The surface this binder covers is a patchwork of loops and short stretches of helix, with exposed hydrophobic side chains set among charged and polar ones. It belongs to a probable nicotinate-nucleotide adenylyltransferase from an unclassified Prevotella.

The target sequence: MKRTGIFGGSFNPIHNGHITLARQLKERAGLDEVWLMVSPQNPMKQSQDLLNDEARMEMAREAVKDVPGIIASDYEMHLPRPSYTWNTLEALKRDFPDREFVLMIGGDNWDLFNKWYRADDIRKNYEIVVYTRTPVDEGFIDISSTDIRQRIREGRGIRRLVPKAVAELIMKNGYYA

The starting minibinder, 63 residues long: MDLEELFENKDFYYYAVHELKENEMDPEAFIEFIYEETGKIFSYEEVKKLVKEYYESFKEFEQ

Predicted structure:
């Protein structure tokens, strides 16, 4: 059974903290792959800061295309809404019966996990890896997509916060301006 | 972690929609719940803004 971590997020945009954390957790949890599961978003949302699904997926794919064992996935984007993580895990299990899926959750989200749809079923049926974002143990974990979007609005640089390819896509397309 | 990143988590977002829209939870009580569960100190105006954005996005669930 191929052990596959599911690292869900909006990735708006993906940044170096996401990639570093995914690589570290892949190794520490003994995973064969980690899928960056780019969550779907309605493009009609009031916030101008959440890019459409295709843009976020393109940035994620470019960010990890040369990172062994880390894969950007649009699988959840093709599932019925609402995009509950329970439904995604069950669909993945049906579509990929040769894989064992491991849910990756940040510590702050873990504090609220018991409020998720079918949380008890997730806990009963799936291995969960909880990770922290502290700089002491994990390096660049303090990077946030929110800070990156704010920097762009203020005309501040984002070099070193995102992969070069992602910075180039943001600049080329005028994302988050 | 900031409050916007918490609200961007889709499973938490759906829980929030359920409580605020369908159960009509008092927004002030929801704000207090967030502070109690996370221990985060967030400005009232930031949380109020995000709760308002949640109400606007509720139109997405009425199909």
């Amino acid at each position: 059974m191929k052990r596959t971590g599911i690292f869900g997020g909006s990735f708006n945009p993906i940044h170096n903290g996401h990639i570093t954390l995914a690589r570290q957790l892949k190794e520490r949890a003994g995973l064969d792959e980690v899928w960056l599961m780019v969550s779907p978003q309605n493009p009609m949302k009031q916030s101008q800061d959440l890019l459409n699904d295709e843009a976020r997926m393109e940035m994620a794919r470019e960010a990890v295309k040369d990172v062994p064992g880390i894969i950007a996935s649009d699988y959840e984007m093709h599932l019925p809404r609402p995009s509950y993580t329970w439904n995604t895990l069950e669909a993945l299990k049906r579509d990929f019966p040769d894989r064992e899926f491991v849910l990756m959750i940040g510590g702050d989200n873990w504090d609220l996990f018991n409020k998720w749809y079918r949380a008890d079923d997730i806990r009963k049926n799936y291995e969960i890896v909880v990770y922290t974002r502290t700089p002491v143990d994990e390096g660049f974990i303090d990077i946030s997509s929110t800070d990156i979007r704010q920097r762009i609005r203020e005309g501040r640089g984002i070099r070193r916060l995102v992969p070069k390819a992602v910075a180039e896509l943001i600049m080329k397309n005028g994302y988050y301006a | 972690m900031d409050l916007e990143e918490l609200f961007e988590n889709k499973d938490f977002y759906y829980y929030a929609v359920h409580e605020l829209k369908e159960n009509e939870m008092d927004p002030e009580a929801f704000i207090e719940f967030i502070y109690e569960e996370t221990g985060k100190i967030f400005s009232y105006e930031e949380v109020k803004k995000l709760v308002k954005e949640y109400y606007e996005s509720f139109k997405e669930f009425e199909q």

Every structure and binding effect here comes from computation, and none from experiment. Mutations are always in the binder, and each candidate is compared with the parent sequence, the best design so far.

We begin with Glu5→Tyr + Tyr14→Gly. Glu5 hydrogen-bonds to the backbone of target Ser145, while Tyr14 lies against target Pro82, Ser83 and Tyr84. Does this candidate hold the target more firmly? No, far less firmly, the prediction says. No reliable pose emerges. Glycine removes a broad ring and may loosen helix 2, though either mutation could be responsible.

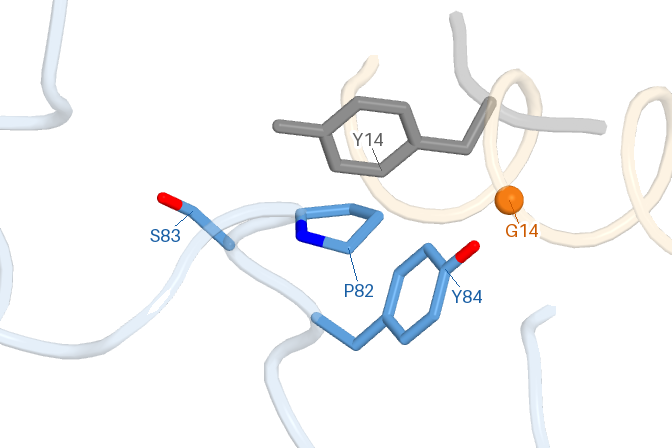
Tyr14→Gly beside target Pro82, Ser83 and Tyr84, with the old side chain gray, the new residue orange and the target's residues blue. Dashes in these pictures mark polar contacts in a single prediction; the discussion ignores those that don't recur across predictions.

Ser57→Ala + Glu62→Lys changes helix 4 and the tail, at positions lacking steady target contact. Would you agree that this makes a better binder? The prediction agrees, and it becomes the parent sequence. Ala57 grazes target Pro43, Lys62 stays free, and binder Gln63 reaches target Pro82. Alanine may steady the helix, but with other contacts lost, the explanation is uncertain.

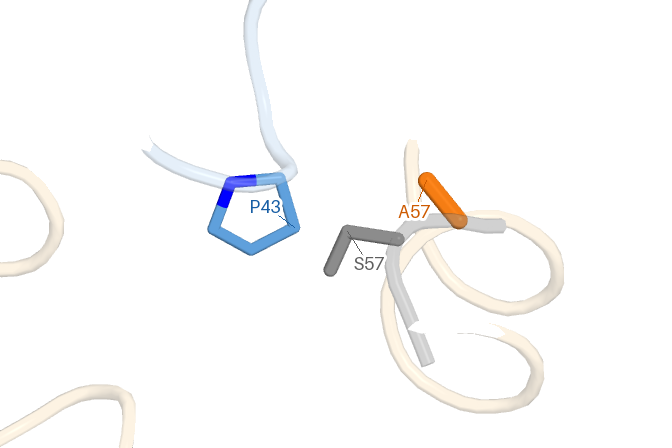
Ser57→Ala beside target Pro43.

Tyr15→His + Glu37→Leu alters neighbors of target Lys115: Tyr15 rests against it and Glu37 forms a salt bridge. Would dropping this candidate mean missing a better binder? No, predicted binding declines. His15 only brushes the lysine, and Leu37 touches it without pairing its charge, so both may contribute.

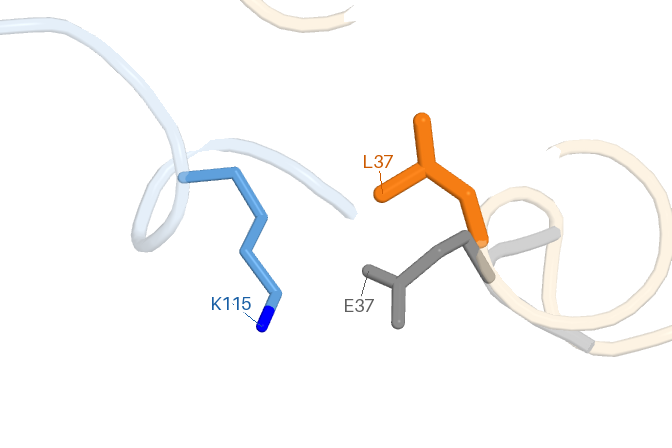
Glu37→Leu beside target Lys115.

Glu37→Asp + Ile41→Met shortens that same helix 3 acid and replaces a loop residue with no steady partner. Gain or loss? A predicted gain, and both mutations carry forward. Asp37 keeps the salt bridge and also nestles against target Lys115, while Met41 reaches target Leu112. Added packing with the charge preserved plausibly helps.

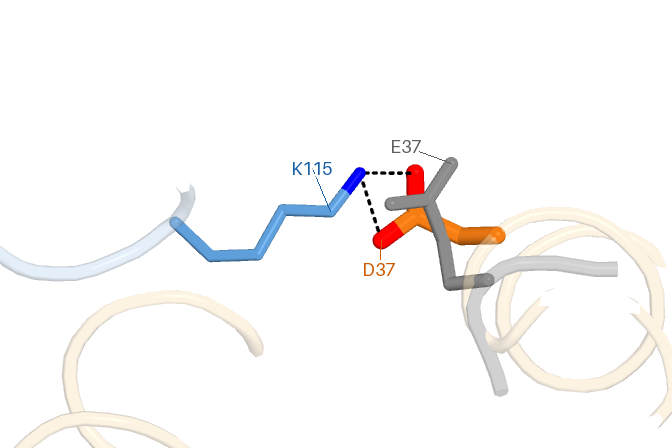
Glu37→Asp beside target Lys115.

In Leu6→Arg + Leu50→Val, the helix 1 leucine touches target Leu112, while binder Leu50 sits off the interface. Is it true that recognition suffers? True, and severely in the model. Arg6 still meets target Leu112, but binder Asp37 loses its salt bridge, and binder Met1 and Asn9 lose hydrogen bonds. A charge may suit this greasy contact poorly.

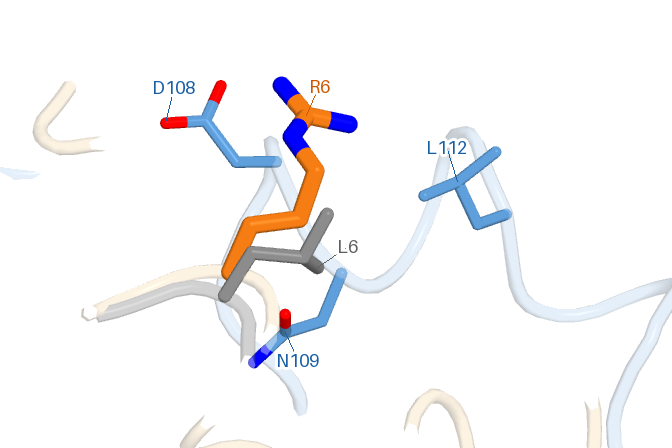
Leu6→Arg near target Asp108, Asn109 and Leu112.

Consider Thr38→Ile + Lys48→Arg. Thr38, in helix 3, skims target Leu112, and Lys48 has no steady partner. Is the grip any firmer? No, the computed grip is weaker. Ile38 leans more fully on that leucine, but binder Met1 and Asn9 lose their hydrogen bonds, perhaps outweighing the extra packing.

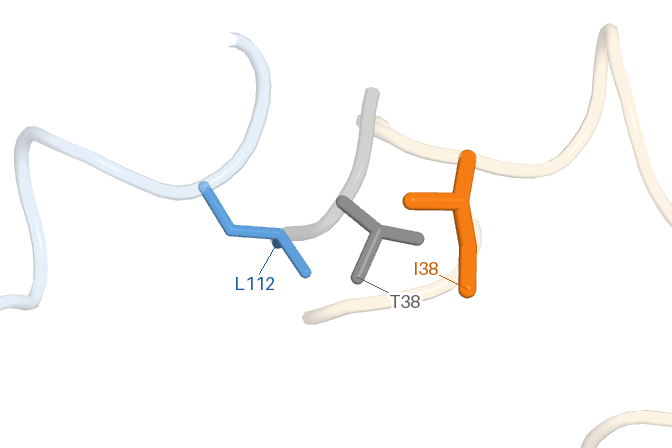
Thr38→Ile beside target Leu112, with the old binder laid onto the new pose.

Val47→Ile + Gln63→Phe changes a helix 4 residue off the interface and the terminal residue touching target Pro82. Suppose I claim it binds better: do you agree? The prediction disagrees; it binds far worse. Neither new residue holds the target, and binder Asp37 loses its salt bridge. The contacts do not reveal which mutation is responsible.

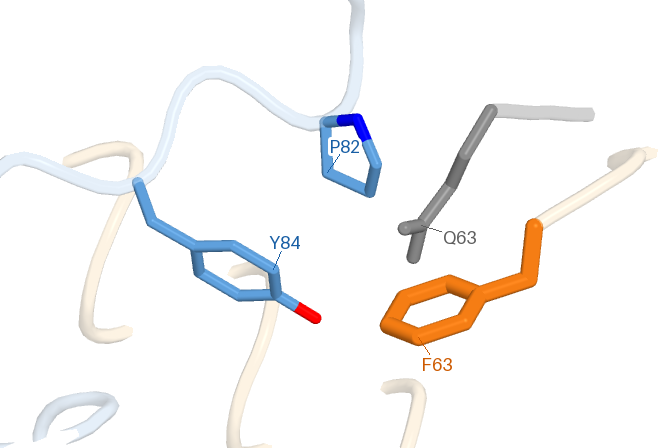
Gln63→Phe near target Pro82 and Tyr84.

Ile31→Val + Thr38→Ile pairs a noncontacting helix 3 position with the threonine skimming target Leu112. Do we miss a better binder by discarding it? No, modelled binding falls. Ile38 again meets the leucine, the pose shifts, and the same hydrogen bonds disappear. The repetition casts suspicion on Ile38, although it is never tested alone.

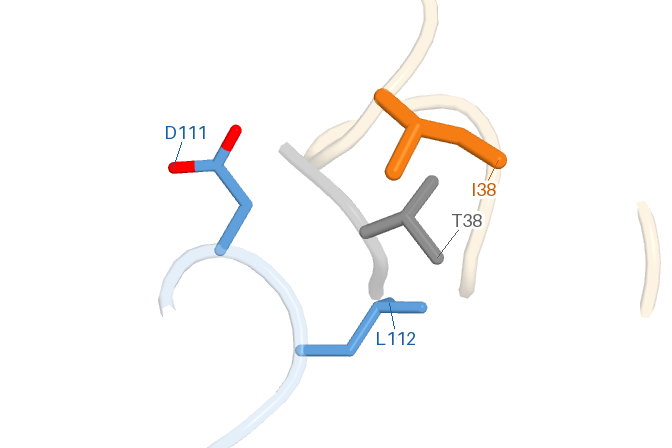
Thr38→Ile near target Asp111 and Leu112, with the old binder laid onto the new pose.

Tyr15→Leu + Tyr54→Phe replaces rings resting on target Lys115 and Met44, respectively. Does binding gain or lose? It loses heavily in the prediction, leaving no dependable pose. The ring at 15 or the hydroxyl at 54 may matter, or both.

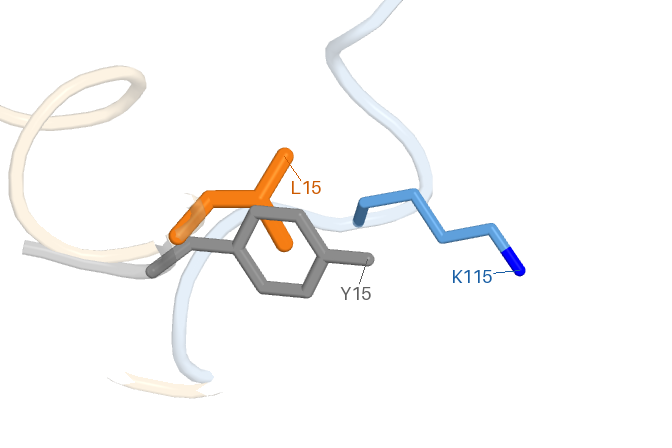
Tyr15→Leu beside target Lys115.

Leu6→Lys + Tyr54→Trp changes partners of target Leu112 and Met44. True or false: recognition is impaired? True, predicted recognition is greatly impaired. Lys6 forms a salt bridge with target Asp108, but the pose shifts and Trp54 has no steady contact. The new charge pair apparently cannot repay the disruption.

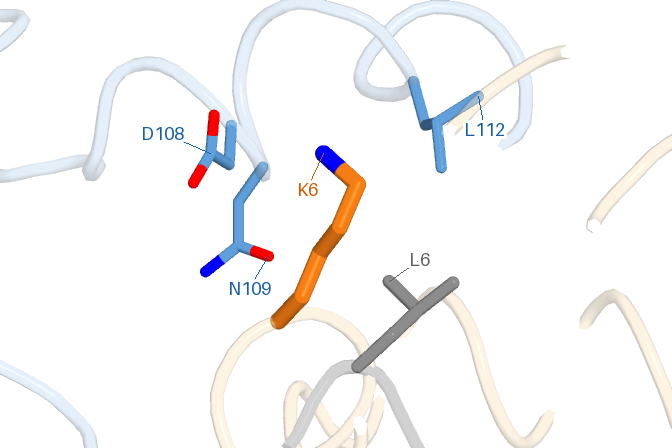
Leu6→Lys near target Asp108, Asn109 and Leu112.

Take Asn9→Tyr + Phe61→His, both in loops. Asn9 hydrogen-bonds to target Asn109, and Phe61 covers target Pro43. Is the target now bound more tightly? No, it is expected to be bound far more loosely, and no convincing pose appears. Tyrosine may crowd a small polar site, while histidine offers the proline a less hydrophobic face.

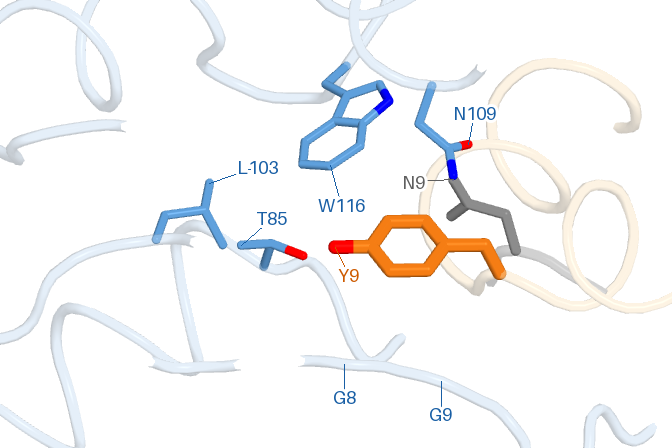
Asn9→Tyr near target Thr85, Asn109 and Trp116.

Phe7→Glu + Tyr54→Val replaces rings that both touch target Met44. Agree or disagree that this is a better binder? Disagree; it is computed to be far worse. Neither replacement keeps a steady contact, and the pose moves. The methionine probably favors more hydrophobic cover than these side chains provide.

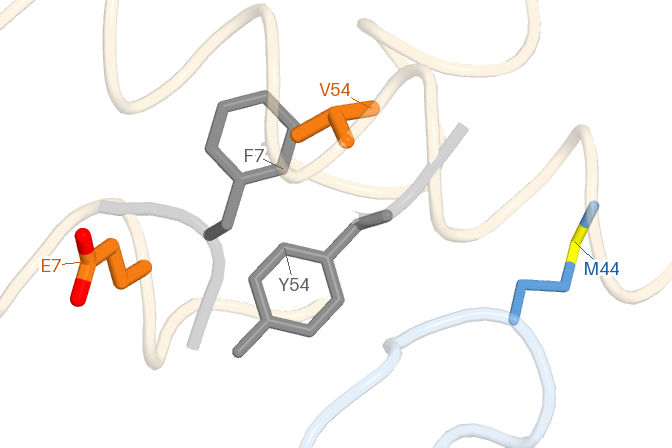
Phe7→Glu + Tyr54→Val around target Met44.

Now Glu8→His + Tyr13→Ile. Glu8 hydrogen-bonds to target Ser10 and pairs with target Arg149; Tyr13 bonds to the target's Gln41 backbone and touches its Asn42 and Pro43. Would skipping this candidate cost us a better binder? No, predicted binding drops sharply. Without a trustworthy pose, we can only suspect the missing charge and ring.

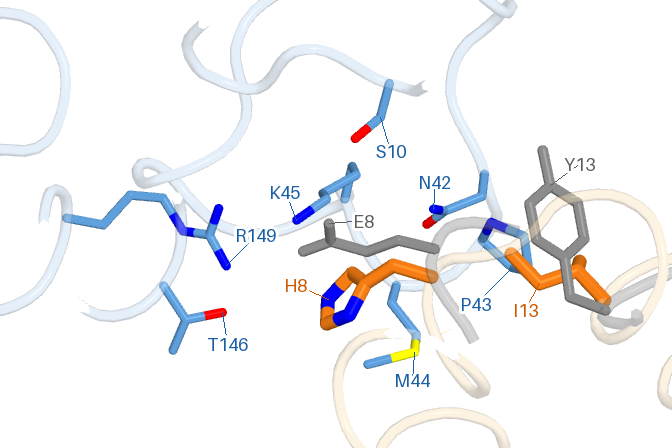
Glu8→His + Tyr13→Ile near target Ser10, Asn42, Pro43 and Arg149, with the variant laid onto the earlier pose.

In Phe58→Thr + Phe61→Met, both original rings cover target Pro43, and Phe58 also meets target Met44. A gain or a loss? A large computed loss. Met61 settles on that methionine and Thr58 merely grazes it, so neither covers the proline. This target loop seems to prefer broad aromatic faces.

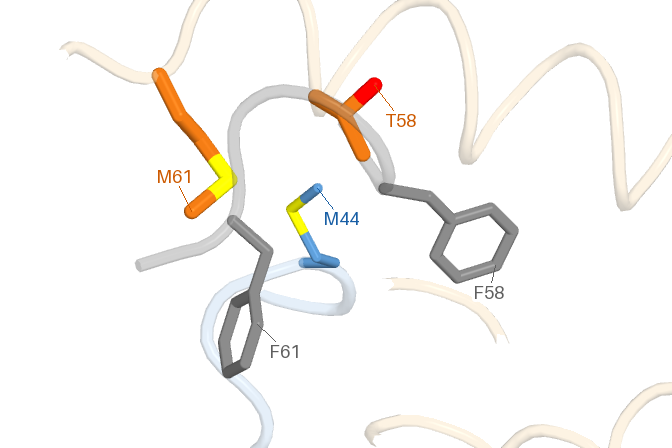
Phe58→Thr + Phe61→Met beside target Met44, with the old binder laid onto the new pose.

Pro27→Glu + Gln63→Phe changes a noncontacting helix 3 residue and the glutamine on target Pro82. Is it fair to say this impairs recognition? No, predicted recognition improves, giving a new parent sequence. Phe63 rests on Pro82, Glu27 stays off the target, and binder Asp2 and Phe7 gain hydrogen bonds. Since Phe63 fares badly alongside Ile47, its value may depend on context, or replacing the helical proline may supply the benefit.

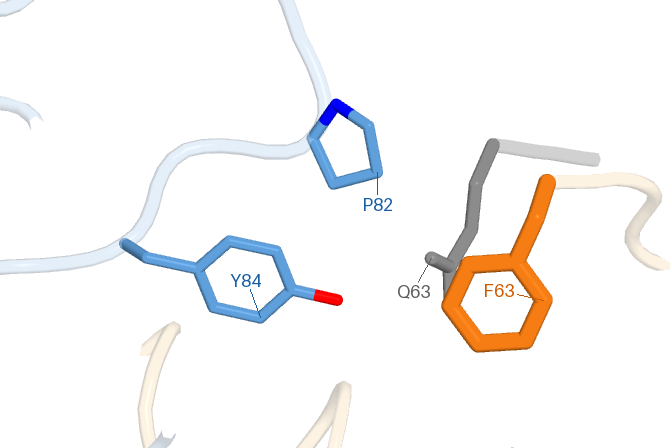
Gln63→Phe near target Pro82 and Tyr84, with the old binder laid onto the new pose.

Lys10→Tyr + Asp11→Asn alters helix 2 residues that hydrogen-bond to target Thr85. Lys10 also pairs with target Glu76, and Asp11 touches target Trp116. Does the hold strengthen? No, the modelled hold is far weaker. Asn11 keeps its hydrogen bonds, while Tyr10 turns to the target backbone from Pro40 to Asn42. Losing the charges, including the salt bridge, is a likely cost.

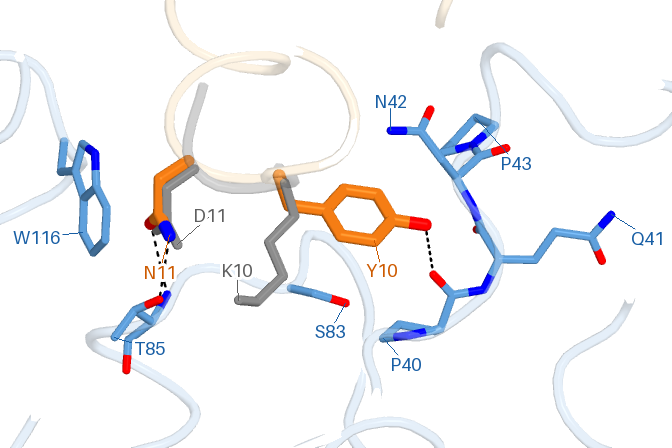
Lys10→Tyr + Asp11→Asn near target Pro40, Gln41, Asn42, Thr85 and Trp116.

Consider Glu4→Arg + Glu8→Ala. In this parent sequence, Glu4 pairs with target Arg149, and Glu8 bonds to target Ser10, Asn12 and Lys45. If I call this a better binder, do you agree? The prediction says far worse, with no credible pose. Arg4 could repel the target's arginine, and alanine cannot make the glutamate's polar bonds.

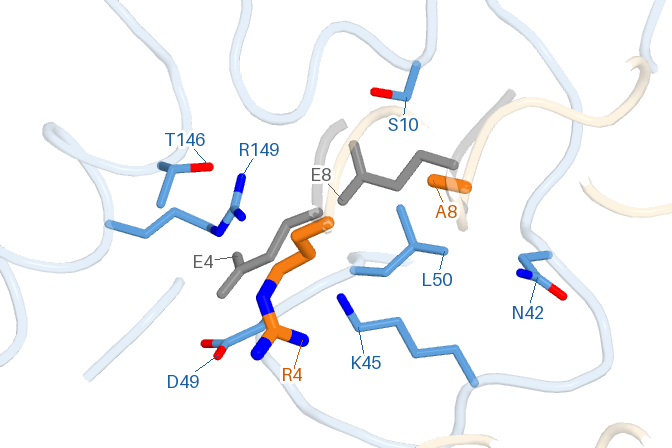
Glu4→Arg + Glu8→Ala near target Ser10, Lys45 and Arg149, with the variant laid onto the earlier pose.

In Asp2→Glu + Asp11→Gly, Asp2 hydrogen-bonds to target Thr146, and Asp11 to both backbone and side chain of target Thr85. Would setting it aside forfeit a better binder? No, computed binding declines steeply. Glu2 finds no steady partner, and Gly11 only brushes target Lys115 and Trp116. The lost hydrogen bonds probably matter, and glycine may also loosen the helix.

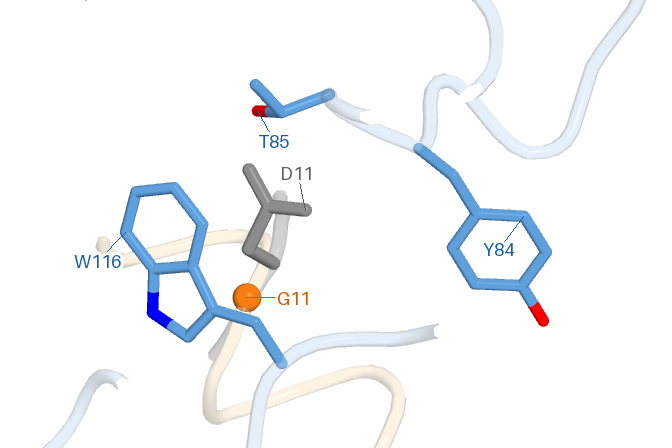
Asp11→Gly near target Tyr84, Thr85 and Trp116.

The best design carries Pro27→Glu + Glu37→Asp + Ile41→Met + Ser57→Ala + Glu62→Lys + Gln63→Phe. It has a confidently modelled interface and is predicted to bind far better than the start.

Its sequence: MDLEELFENKDFYYYAVHELKENEMDEEAFIEFIYEDTGKMFSYEEVKKLVKEYYEAFKEFKF

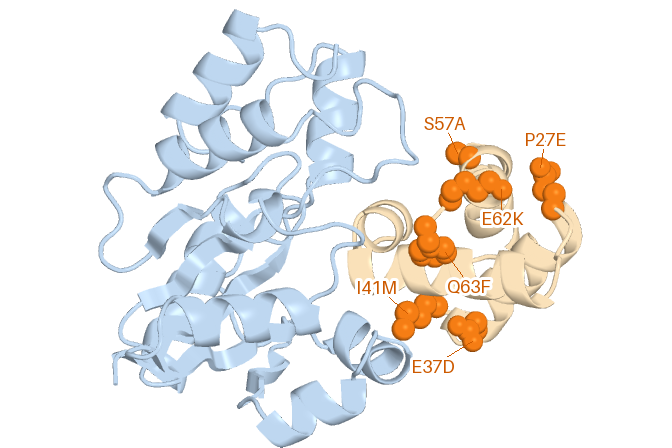
The final complex, with the target pale blue, the binder pale orange and side chains that differ from the start as orange spheres.

What, then, does this target want? Mutations come in pairs here, so each preference is an inference. The predictions favor preserving the binder's polar core: an acid at 4 for target Arg149, glutamate at 8 for target Ser10, Asn12 and Lys45, asparagine at 9 for target Asn109, lysine at 10 for target Glu76, and aspartate at 11 for target Thr85.

Around that core, they favor aromatic residues at binder positions 7, 13, 54, 58 and 61 along the target loop from Asn42 to Lys45, tyrosine at 14 over target Pro82 to Tyr84, and leucine at 6 against target Leu112. Target Lys115 appears best served by tyrosine at 15 and an acid at 37.

They disfavor candidates that put charges at binder positions 6 or 7, glycine in helix 2 or isoleucine at 38, or that strip away the core's charges or the surrounding rings. The predicted gains come from changes at or beyond the edge of the interface that leave those central side chains in place.